# Substitutions in a minibinder against a DUF218 domain-containing protein

The target was a DUF218 domain-containing protein from Eubacteriales Family XIII. Incertae Sedis.

Target sequence: MDRQVKKEGGKHLTTLEESRYTKAKPADCALVLGASVYVDRKPSPMLKDRLDRGIELYKAGIVKKLLFSGDNGQVEYNEVEAMKEYALKAGVKKKDIFLDHAGFSTYESVYRAKSVFAVKSMIVVTQQYHEYRALYTGEKLGLEVEGIPAEDVTYRGQTMRDLREVLARAKDMGKCMYEPEPTFLGDVIPISGDGRKTW

Starting minibinder sequence: QNTLLRILQTVFKLWIEFKKTGDKKLIEKKAQKEYKKIYREIKKDKTLSPAEKHHYTRILEIEFVYLVKKVRRQ

Predicted complex (target, then binder):
């Protein structure tokens, strides 16, 4: 299971440079996945690296919009709001920022990108160890997906994250077989529209 | 009658039941059921404009997500 997810997901890994030469048109969005941790009410180094990559793709014109999703954050730290504020400070247009408040897991974030935000094509932004599972899920749910990993430095607790990832890959492979609905579904808010409707 | 009050009362009731039972899975199941019920009520409400329906479905989602996050964190 783990090897199959890495193999099938890994087919979709690319780089910013390669994407600029091979894509005929921008993807609908970059899906920037939350890291589930914070430091002193601020984005963790891991989340900052993801945000920086996503913003880089947006500014390069490789993606049209940013979709921020996370099953994370304490009530005291609203991760998607912090991601939004980070992107605003970086000069991303308000209308181009979409927030998914109800992505409780990687599986749900990818599912909701398709079902809630009507995304057809996306570039997934997370660290490489996590990309395989997200890309596998995107492919199995019928999305056109590529992954351009965030900066991949060793973070505290990486060995435990690697172990948890093996189990998560098996679990999400199983979910892709029967495609359970997310915890919550609702109105379609097209990624082509105004991201402020999600705020 | 009041859509906002309906949403907030339901979330509060589920939170109180969680504090009494401690049963995360039960409360998450009930939250999903009540969410779908209220969502349908909002969509069918002839007194709400399209903009109001969007507004209340956004509040509904945010409040229920907050509830489930609180429950899971315990």
């Amino acid at each position: 299971m783990d090897r199959q997810v890495k193999k099938e997901g890994g087919k979709h890994l690319t780089t910013l440079e390669e994407s600029r030469y091979t894509k005929a048109k921008p993807a609908d969005c970059a899906l920037v996945l939350g890291a589930s941790v914070y430091v002193d009410r601020k984005p963790s180094p891991m989340l900052k690296d993801r945000l920086d990559r996503g913003i880089e793709l947006y500014k390069a014109g490789i993606v049209k919009k940013l979709l921020f999703s996370g099953d994370n954050g304490q009530v005291e730290y609203n991760e998607v709001e912090a991601m939004k504020e980070y992107a605003l400070k970086a000069g991303v247009k308000k209308k181009d920022i979409f927030l998914d408040h109800a992505g409780f897991s990687t599986y749900e974030s990818v599912y909701r990108a398709k079902s809630v935000f009507a995304v057809k094509s996306m570039i997934v932004v997370t660290q490489q160890y996590h990309e395989y599972r997200a890309l596998y899920t995107g492919e199995k749910l019928g999305l056109e997906v590529e992954g351009i990993p965030a900066e991949d430095v060793t973070y505290r607790g990486q060995t435990m994250r690697d172990l948890r990832e093996v189990l998560a890959r098996a679990k999400d492979m199983g979910k892709c077989m029967y495609e359970p609905e997310p915890t919550f579904l609702g109105d379609v808010i097209p990624i082509s529209g105004d991201g402020r409707k999600t705020w | 009658q009041n859509t906002l009050l309906r949403i907030l009362q339901t979330v509060f009731k589920l939170w109180i039941e969680f504090k009494k039972t401690g049963d995360k899975k039960l409360i998450e199941k009930k939250a999903q059921k009540e969410y779908k019920k209220i969502y349908r009520e909002i969509k069918k409400d002839k007194t709400l404009s399209p903009a109001e329906k969007h507004h209340y479905t956004r509040i509904l989602e945010i409040e229920f997500v907050y509830l489930v996050k609180k429950v899971r964190r315990q």

All structures described here were predicted by computer, and all effects were calculated from their interfaces rather than measured.

## I62K

In the starting design, the first template, I62 on helix 3 rested against target H101. Its replacement by lysine was predicted to strengthen binding, and this design became the template. K62 kept the H101 contact and added a hydrogen bond to the backbone of target W199, suggesting that the site suited a long side chain with a donor at its tip.

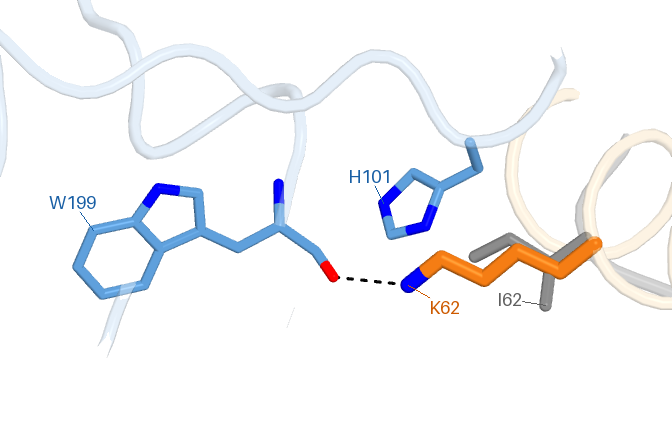
I62K beside target H101 and W199, with the old side chain in gray, the new one in orange and target residues in blue. Only one of the repeated predictions is pictured each time, with dashes for its possible hydrogen bonds; only those that persist from model to model count as bonds in the text.

## F64R

Arginine replaced F64, a helix 3 residue that lay against target F184. The substitution was expected to hurt greatly and was discarded. The binder could no longer be placed reliably, possibly because a flexible, charged side chain was a poor partner for a nonpolar ring.

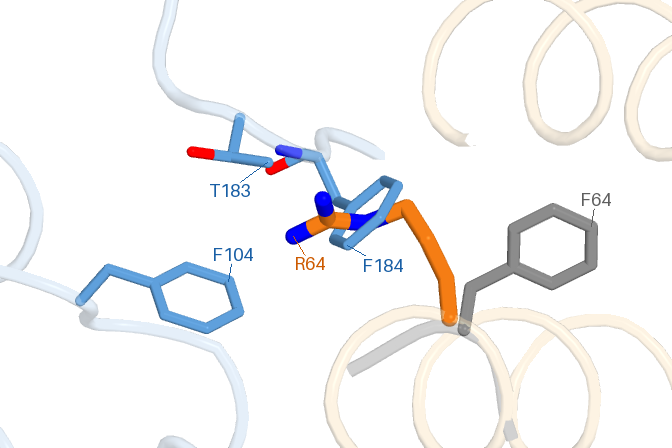
F64R overlaid on the template's pose, with target F104, T183 and F184.

## K13Q/K30E/H54R/K62H

Binder K13 and K30 had no lasting target contacts, whereas H54 and K62 hydrogen-bonded to the target backbone at K197 and W199, respectively. Changing all four was predicted to weaken binding sharply, so the template stood. No dependable binding arrangement emerged. Disruption of the backbone bonds was plausible, but no single substitution could be blamed.

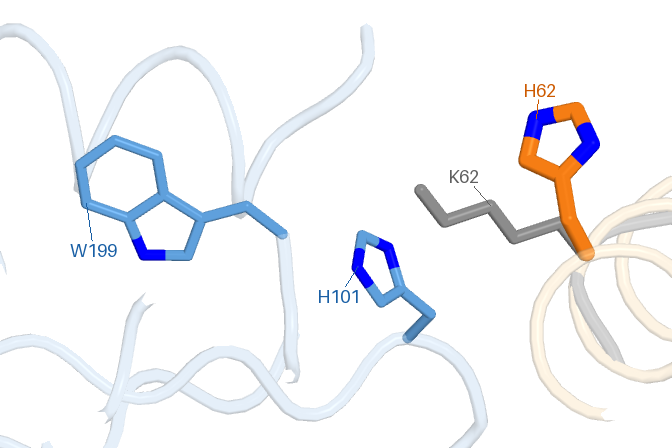
K62H overlaid on the template's pose, with target H101 and W199.

## Q32S/K43H/R58G

On helix 2, Q32 hydrogen-bonded to the backbone of target T183 and K43 formed a salt bridge with target D187; on helix 3, R58 contacted target I189 and T198. A large loss of binding was predicted when all three were replaced, and the design was dropped. Its placement was uncertain, but the shorter residues may have fallen short of their partners, and glycine may have loosened the helix.

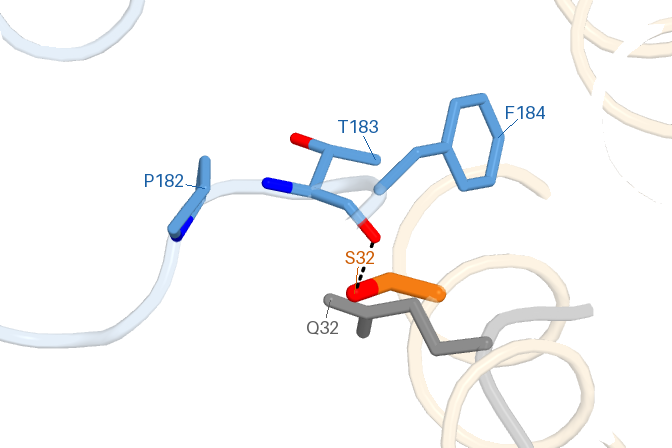
Q32S with target P182, T183 and F184.

## R73I

R73, near the binder's C-terminus, had no consistent partner in the template. Isoleucine there was expected to make little difference and was not retained. Although I73 settled against target V75, this peripheral hydrophobic contact apparently added little.

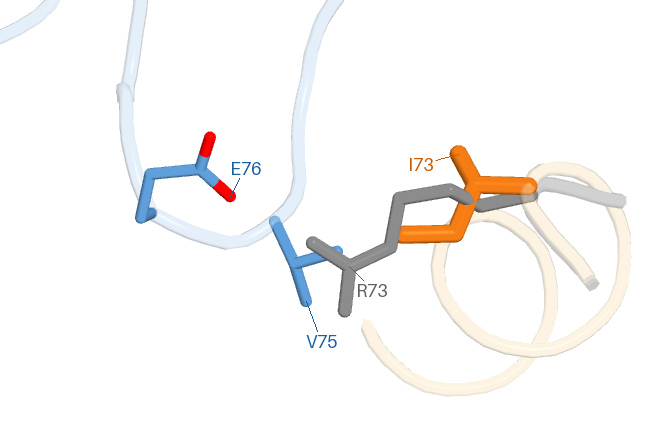
R73I with target V75 and E76.

## Y39N

Y39 on helix 2 covered target G186 and hydrogen-bonded to both the backbone and side chain of D187. Asparagine in its place was predicted to weaken binding, and tyrosine stayed. N39 only grazed D187, and binder T57 also lost its hydrogen bond to that aspartate. Tyrosine's length probably mattered for reaching this target loop.

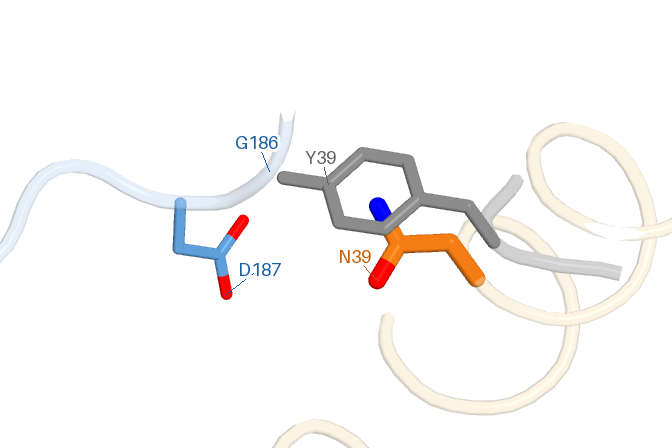
Y39N with target G186 and D187.

## E28N

This design placed asparagine at E28 on helix 2, which only brushed target T183. Predicted binding was essentially unchanged, and the template was kept. N28 remained equally marginal. Binder Q32 lost its hydrogen bond to the T183 backbone, hinting that this bond was dispensable.

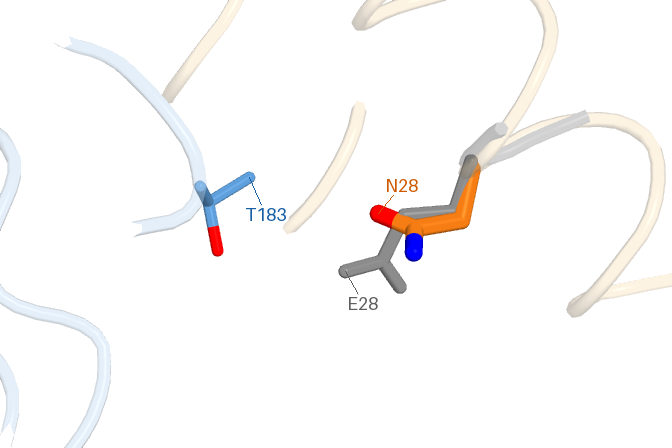
E28N with target T183.

## Q32L/Y35I/T57H/Y66W

Binder Q32, Y35 and T57 hydrogen-bonded to target T183, L185 and D187, respectively; Y35 also leaned on F184, and Y66 skimmed target V75. Together, the four substitutions were expected to hurt severely, and none was carried forward. The model gave no trustworthy complex. Disturbing several contacts along one target loop may have been responsible, though the individual effects were inseparable.

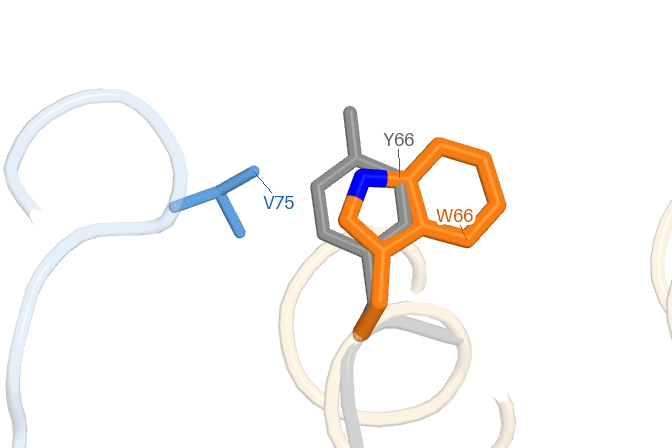
Y66W overlaid on the template's pose, with target V75.

## R73S

Binder R73, still without a stable partner, was next shortened to serine. This was expected neither to help nor to hurt, and arginine remained. S73 made only glancing contact with target G73. As with isoleucine, the position seemed to matter little in this template.

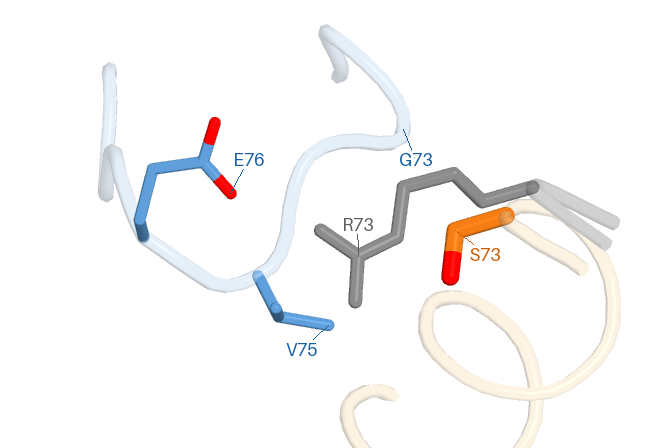
R73S with target G73, V75 and E76.

## T57I

Isoleucine replaced T57 on helix 3, which hydrogen-bonded to target D187. Binding was predicted to weaken, so the substitution was rejected. I57 scarcely met D187, and the likely cost was the exchange of a hydroxyl for a nonpolar group beside a carboxylate.

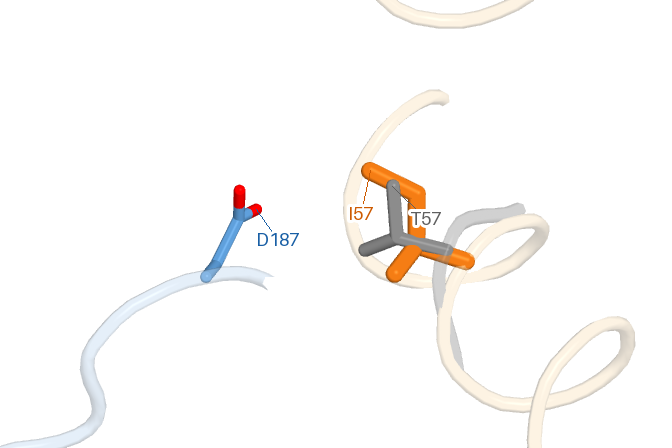
T57I with target D187.

## K62F/K70S/R73Y

Of these helix 3 residues, only K62 engaged the target consistently, at H101 and W199. The combination was expected to hurt and was set aside. F62 still lay against H101 but could not bond to W199, S70 found no partner, and Y73 spread over target G73, Q74 and V75. The lost hydrogen bond was the likeliest cause, in line with I62K, although this design did not isolate it.

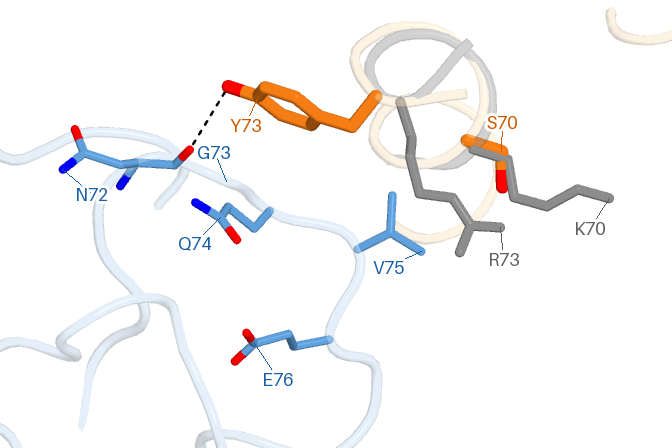
R73Y and K70S with target N72, G73, Q74, V75 and E76.

## R58M

Binder R58 lay across target I189 and T198 and hydrogen-bonded to the T198 backbone. Methionine was predicted to strengthen binding and joined K62 in the template. M58 kept only the packing against T198, while binder Y66 gained a contact with target Y77. The contacts did not clearly explain the gain; a neutral side chain may have been easier to bury there.

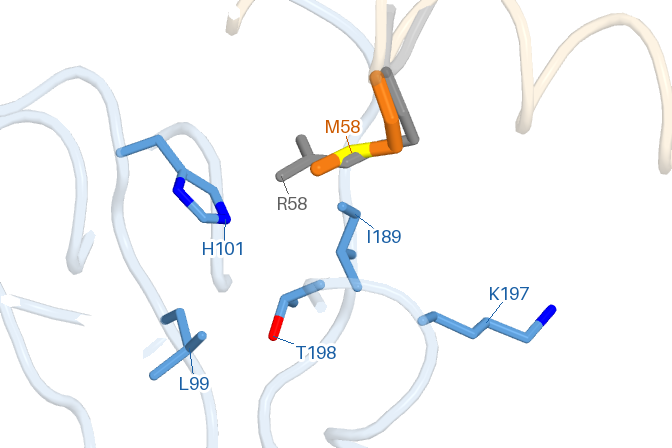
R58M with target L99, H101, I189, K197 and T198.

## Y35F/V65S/K69R/K70R

Binder Y35 contacted target F184 and L185, and V65 sat among target H101, A102, F104 and F184. Binder K69 touched only F104, and K70 had no regular partner. The four substitutions were expected to help, and all entered the template.

R69 formed a salt bridge with target D71 and hydrogen bonds to N72 and the backbones of G70, H101 and G103. F35 kept its packing but lost a hydrogen bond to the L185 backbone, S65 retained A102 and F104, and binder R70 reached target V75. Elsewhere, the binder's K62 backbone bonded to target N72, Y66 traded target Y77 for G73, and binder R73 paired with D71. The guanidinium of R69, able to donate hydrogen bonds in several directions, plausibly suited these loops, but the credit belonged to the group.

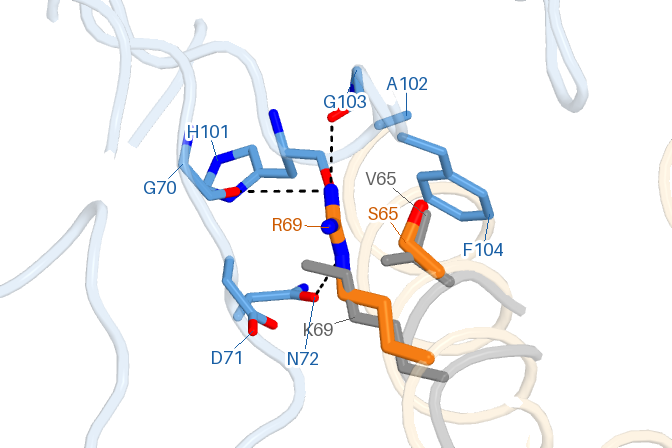
K69R and V65S with target G70 to N72 and H101 to F104.

## E61D/R69M/R70E

Binder E61 touched target A102 and formed a salt bridge with R112, despite the like charge of nearby D100. Binder R69 held its polar network, and R70 touched target V75. Substituting all three was predicted to weaken binding greatly, leaving the template unchanged. No reliable placement was found. Methionine could not reproduce arginine's hydrogen bonds, and aspartate may have been too short for R112, but neither explanation was tested separately.

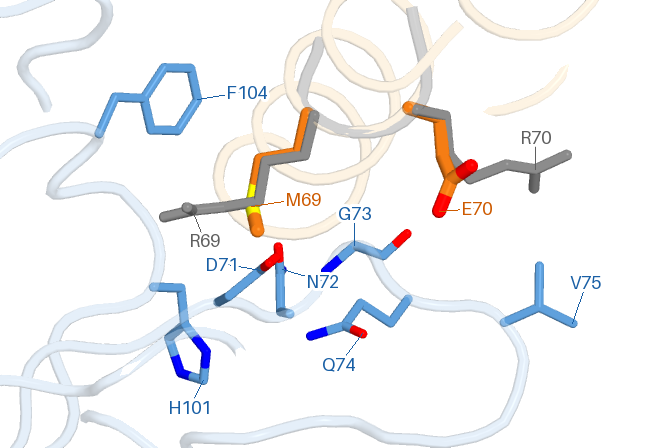
R69M and R70E overlaid on the template's pose, with target D71 to V75, H101 and F104.

## T57S/E63K/R72H

By this stage binder T57 only grazed target D187, E63 had no persistent contact, and binder R72 rested on target F104. This design was predicted to strengthen binding and became the template. S57 kept a hydroxyl in marginal contact with D187, while K63 and H72 held no target residue steadily. The gain was perhaps indirect: binder F35 reached target G186, Y39 regained its bond to the D187 backbone, and H54 bonded to the D187 side chain.

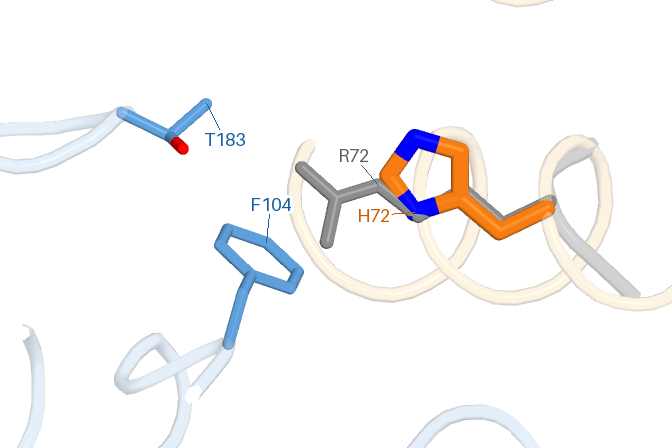
R72H with target F104 and T183.

## Y35F/T57S/R58M/I62K/E63K/V65S/K69R/K70R/R72H

The last template was the best design overall. Its interface was modelled with confidence, and it was predicted to bind far more strongly than the starting design.

Final sequence: QNTLLRILQTVFKLWIEFKKTGDKKLIEKKAQKEFKKIYREIKKDKTLSPAEKHHYSMILEKKFSYLVRRVHRQ

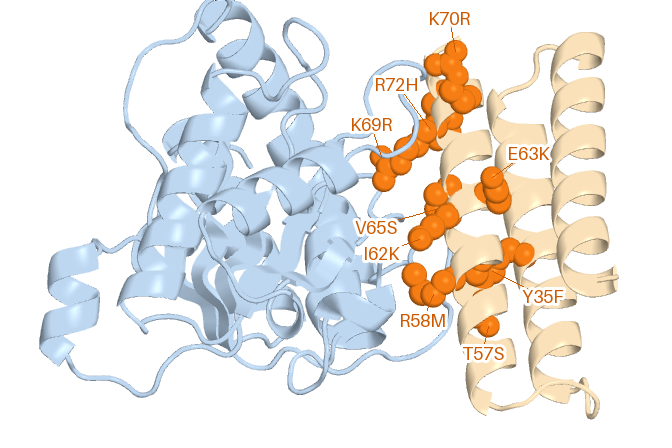
The final complex, with the target in pale blue, the binder in pale orange and side chains differing from the start as orange spheres.

The predictions favored a binder whose helices 2 and 3 gripped the target's loops. Nonpolar F35, F64 and V68 gathered around target F184, while Y39, K43 and H54 supplied donors and positive charge to target D187. Long, basic side chains were favored at binder positions 62 and 69, where they reached target backbone groups, although R69 was tested only in combination. Methionine was preferred to arginine at 58, and glutamate at 61 paired with target R112.

The predictions disfavored arginine at binder position 64, a short side chain at 39 and a nonpolar one at 57, and most designs that replaced several polar contacts at once fared poorly. Single substitutions at the peripheral positions 28 and 73 offered no expected benefit.